Biochemist: The target is the antitoxin component of a Parabacteroides toxin-antitoxin system.

Target sequence: MQFIFKDQITDKLLFVIQRFELALKRTSDVADCDDLLRTPEGVDLFDATCMRIQTIGETLKQIDTETKEKLLVYYPGIPWRKIFAMRNIISHEYLSVDPEIITDIVKHNLSPLLVVLYRIQDDLNAGKHDAIFG

Starting minibinder: SNVDYLGLVEQLTPEELEEKFKMVAKAPKMKEFVELMIKFQETFDIEIFDKGWAVADSMNELEKIVLYGMFNKIQLDENYTFETFLKALEAQ

Structural biologist: Every structure and binding outcome we discuss is computed rather than measured.

Biochemist: Does changing binder Gln75 to His leave affinity intact?

Structural biologist: Predicted affinity actually rises sharply. In helix 5, glutamine touches target Val73 and makes a backbone hydrogen bond to Arg81. Histidine keeps both, hydrogen-bonds to target Asp64 and packs against Asp64, Glu69, Leu72 and Trp80, so its polar ring probably fills this site better. His75 enters the working design.

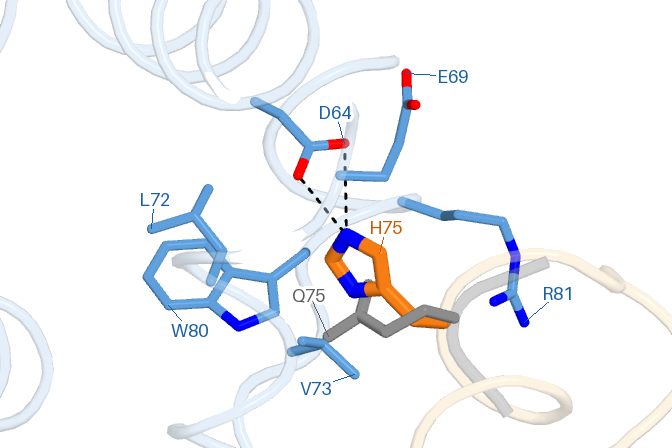
Gln75 to His near target Asp64 and Trp80, with the old side chain gray, the new orange and target residues blue. Throughout, dashed lines are the polar contacts of just the one model drawn; the discussion ignores those that don't recur across predictions.

Biochemist: What would you expect from Gln41 to Glu in helix 3?

Structural biologist: Expect weaker binding. Both residues rest against target Gly77, so the contacts don't explain it; the added charge may be unwelcome.

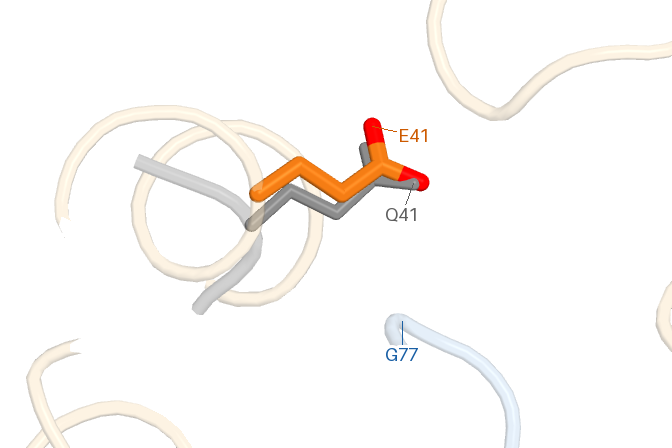
Gln41 to Glu beside target Gly77.

Biochemist: Claim: Glu10 to Gln, in helix 1, binds about as well as the working design. True or false?

Structural biologist: False; predicted binding is worse. The neutral amide gives up a salt bridge to target Lys70.

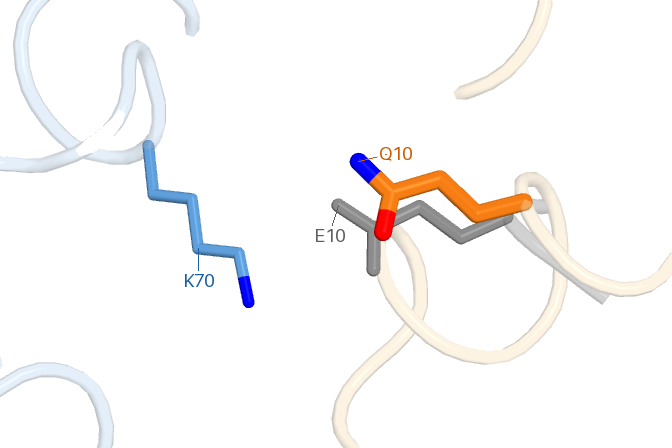
Glu10 to Gln beside target Lys70.

Biochemist: Does affinity survive Glu10 to Met with Asp50 to Leu?

Structural biologist: No, computed affinity drops. These nonpolar replacements lose the salt bridges to target Lys70 and Arg119, respectively, and either loss could matter.

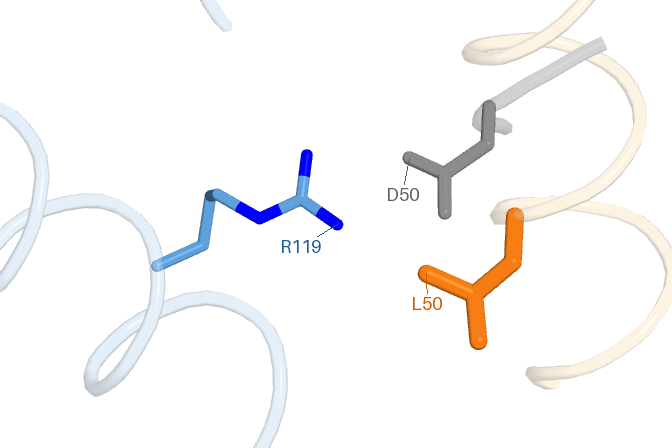
Asp50 to Leu beside target Arg119.

Biochemist: What should Asp77 to Gly, in a binder loop, do?

Structural biologist: Expect weaker binding. Aspartate only grazes target Arg81, while glycine gains a backbone hydrogen bond to it. However, binder Glu78 loses its contact with that arginine, and glycine may loosen the loop.

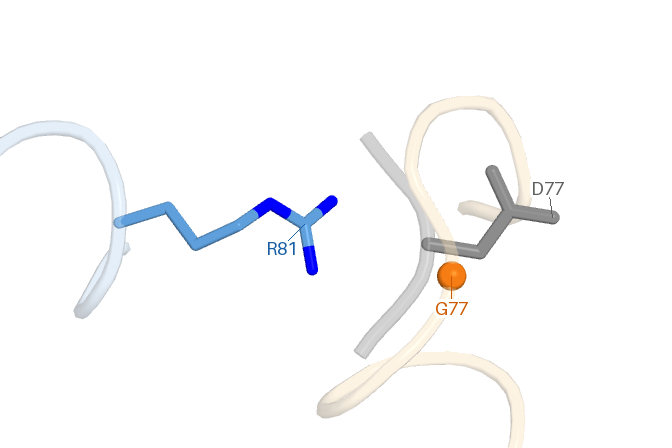
Asp77 to Gly beside target Arg81.

Biochemist: True or false: Phe71 to Tyr, in helix 5, leaves binding about equal?

Structural biologist: True, as modelled. Either ring lies against target Pro76. Tyrosine also reaches target Val73, without evident benefit, so Phe71 stays.

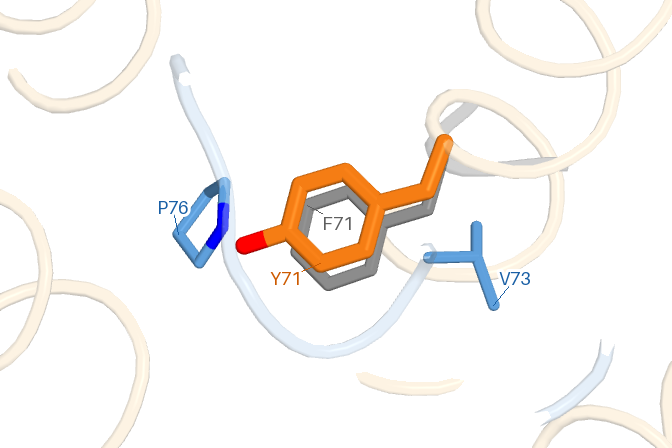
Phe71 to Tyr beside target Val73 and Pro76.

Biochemist: Does Phe40 to Val, in helix 3, preserve affinity?

Structural biologist: No, predicted affinity falls steeply. Phenylalanine covers target Gly77 and Ile78, whereas valine keeps only Gly77, probably being too short to span the patch. Binder Leu6 also loses target Val73.

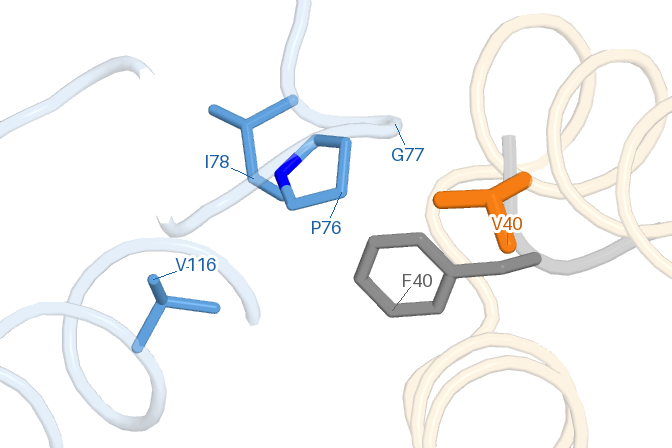
Phe40 to Val near target Gly77 and Ile78.

Biochemist: What would you expect from Glu10 to Lys plus Phe44 to Ser?

Structural biologist: Expect weaker binding. Lysine replaces the bridge to target Lys70 with a like charge. In the binder loop, the small serine keeps target Pro112 but loses Pro79. This round can't separate their effects.

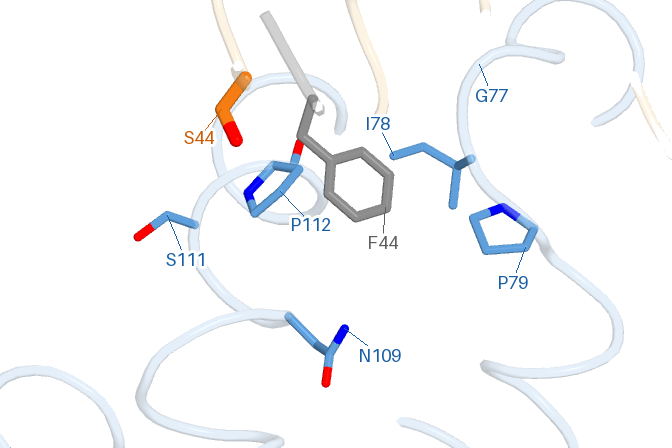
Phe44 to Ser near target Pro79 and Pro112.

Biochemist: Claim: Gln41 to Met with Leu76 to Lys matches the working design.

Structural biologist: False; it is predicted to bind worse. Met41 still touches target Gly77, and Lys76 turns packing against target Glu69 into a salt bridge, adding a backbone hydrogen bond to Arg81. But binder Phe40, Phe44 and Ile46 lose target Ile78, Pro79 and Val115, respectively, which may outweigh those gains.

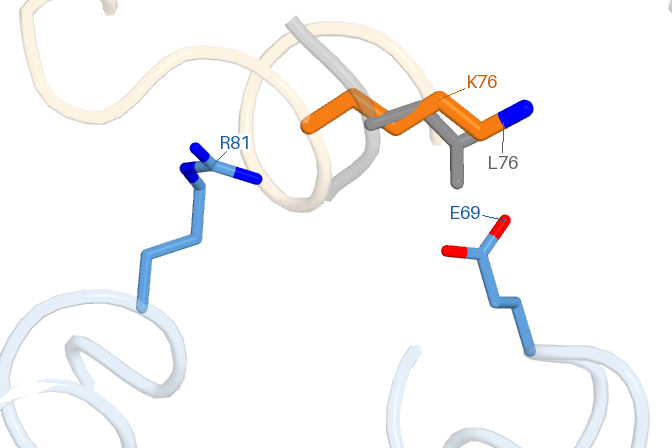
Leu76 to Lys beside target Glu69 and Arg81.

Biochemist: Is affinity intact after Phe82 to Arg, in helix 6?

Structural biologist: No, modelled affinity drops. The ring lies against target Pro76 and Gly77; arginine instead hydrogen-bonds to the backbone of Pro76 and Ile78 and touches Pro79. Other contacts shift too, and the new bonds may not repay putting a charge on this nonpolar surface.

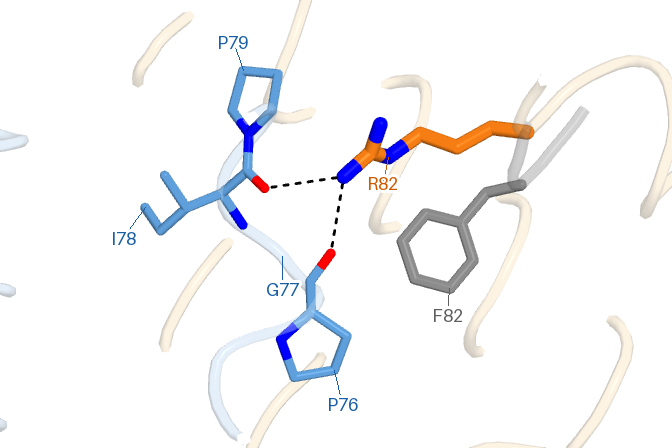
Phe82 to Arg beside target Pro76 through Pro79.

Biochemist: What about Glu10 to Asp together with His75 to Asn?

Structural biologist: Expect much weaker binding. The binder can't be placed reliably, so there are no new contacts to interpret. Losing histidine's fit around target Asp64 and Trp80 is a plausible cause, though neither change is isolated.

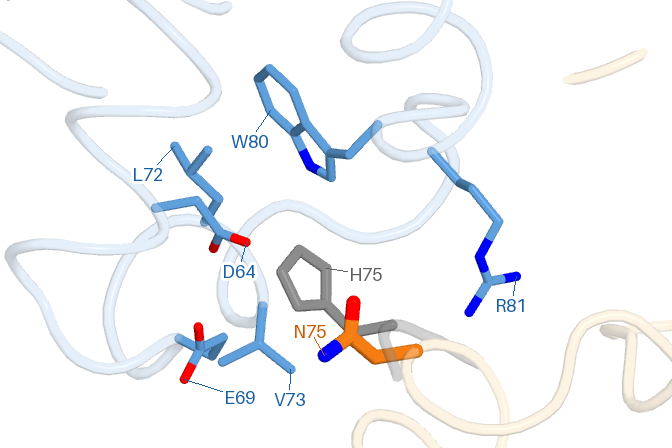
His75 to Asn with target Asp64, Leu72 and Trp80.

Biochemist: True or false: Phe71 to Trp with His75 to Arg makes little difference?

Structural biologist: False; predicted binding is far worse. Tryptophan keeps target Pro76, adds Val73, Gly77 and Trp80, and hydrogen-bonds to Val73's backbone. Arginine forms a salt bridge with target Glu69 but gives up Asp64, Leu72 and Trp80. Two larger neighbors may fit poorly together.

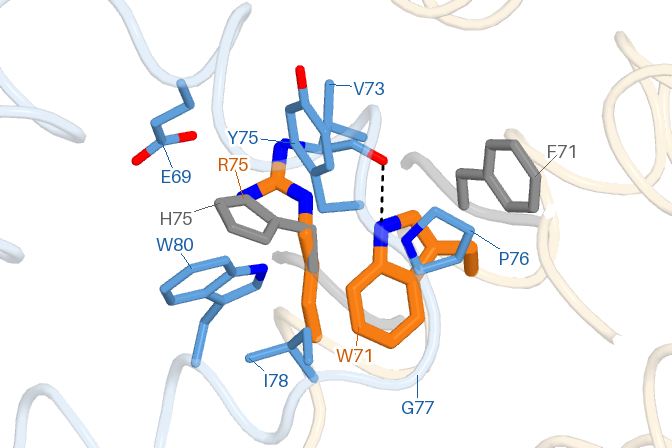
His75 to Arg and Phe71 to Trp near target Glu69, Val73 and Trp80.

Biochemist: Does Glu10 to Asp with Phe49 to Tyr leave affinity intact?

Structural biologist: Predicted affinity actually increases. In helix 4, Phe49 touches target Tyr75; tyrosine instead packs against target Ile78 and Val116 and hydrogen-bonds to Pro76's backbone, presumably through its hydroxyl. The shorter Asp10 only brushes target Lys70. The new bond may help, but credit belongs to the pair, and both join the working design.

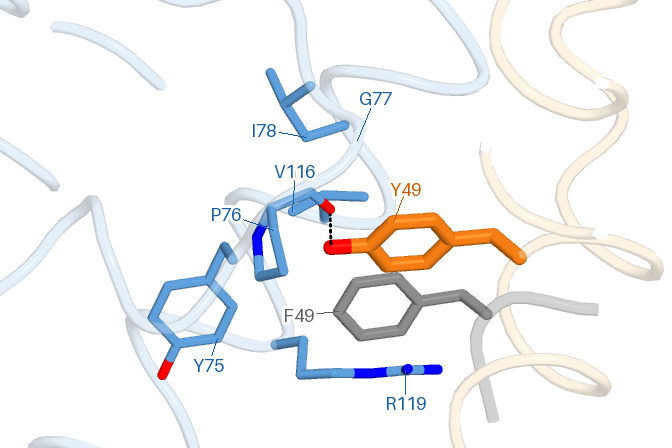
Phe49 to Tyr near target Pro76, Ile78 and Val116.

Biochemist: What would Phe44 to Val do?

Structural biologist: Expect weaker binding. The ring now spans target Pro79, Asn109, Pro112 and Leu113, while valine reaches only Pro112. Being hydrophobic seems insufficient without the size.

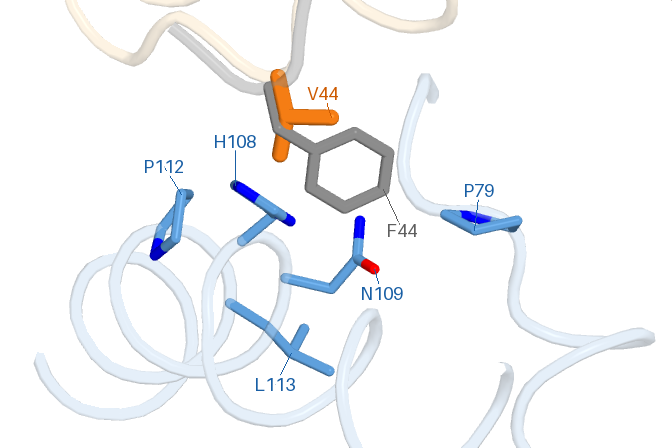
Phe44 to Val near target Pro79, Asn109, Pro112 and Leu113.

Biochemist: Claim: Asn72 to Arg, in helix 5, binds about equally well.

Structural biologist: True, in the predictions. Both side chains merely skim target Val73, probably contributing little. Asn72 stays.

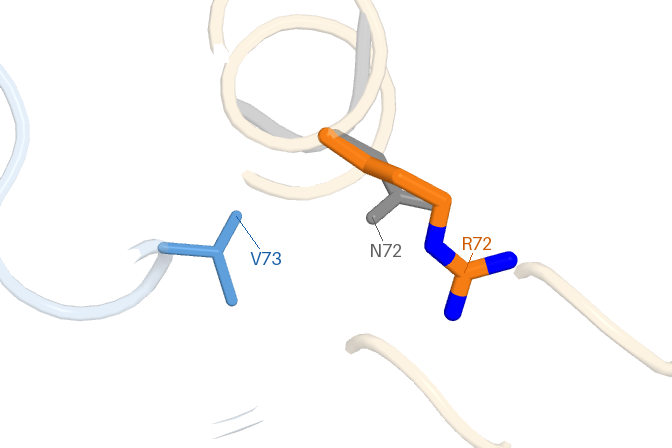
Asn72 to Arg beside target Val73.

Biochemist: Does affinity hold with Trp53 to Met, in helix 4?

Structural biologist: Computed affinity actually improves. Both residues contact target Pro76, and binder His75 loses target Glu69, so the contacts don't explain the gain. Met53 is kept.

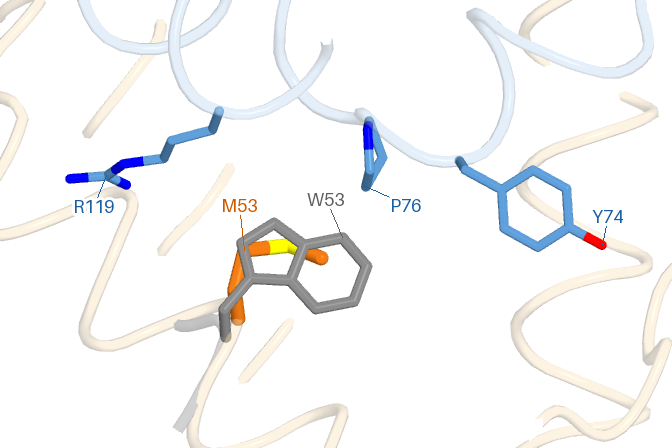
Trp53 to Met near target Tyr74, Pro76 and Arg119.

Biochemist: Which design comes out best overall?

Structural biologist: The one carrying Gln75 to His, Glu10 to Asp, Phe49 to Tyr and Trp53 to Met. It is predicted to bind far better than the start, with a confidently modelled interface.

Its sequence: SNVDYLGLVDQLTPEELEEKFKMVAKAPKMKEFVELMIKFQETFDIEIYDKGMAVADSMNELEKIVLYGMFNKIHLDENYTFETFLKALEAQ

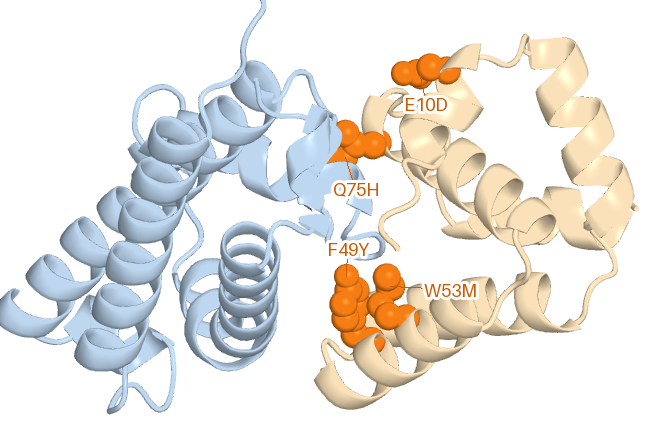
The whole final complex, with the target pale blue, the binder pale orange and side chains differing from the start as orange spheres.

Biochemist: What does this target want from a binder?

Structural biologist: The predictions favor nonpolar cover over the target's Pro76 to Pro79 loop and the helix around Pro112, supplied by phenylalanines at binder positions 40, 44 and 82, either phenylalanine or tyrosine at 71, and methionine at 53. They also favor rings that both pack and hydrogen-bond: above all His75, against target Asp64 and Trp80, and possibly Tyr49, against the loop backbone. Acidic residues at binder positions 10 and 50 complement target Lys70 and Arg119, and both salt bridges appear in the final model.

They argue against shrinking binder Phe40 or Phe44, putting glutamate at 41, glycine at 77 or arginine at 82, and removing the acid at 10. Both paired changes that replace His75 fare very badly. An added salt bridge or hydrogen bond is no assurance of better predicted binding when existing packing is lost.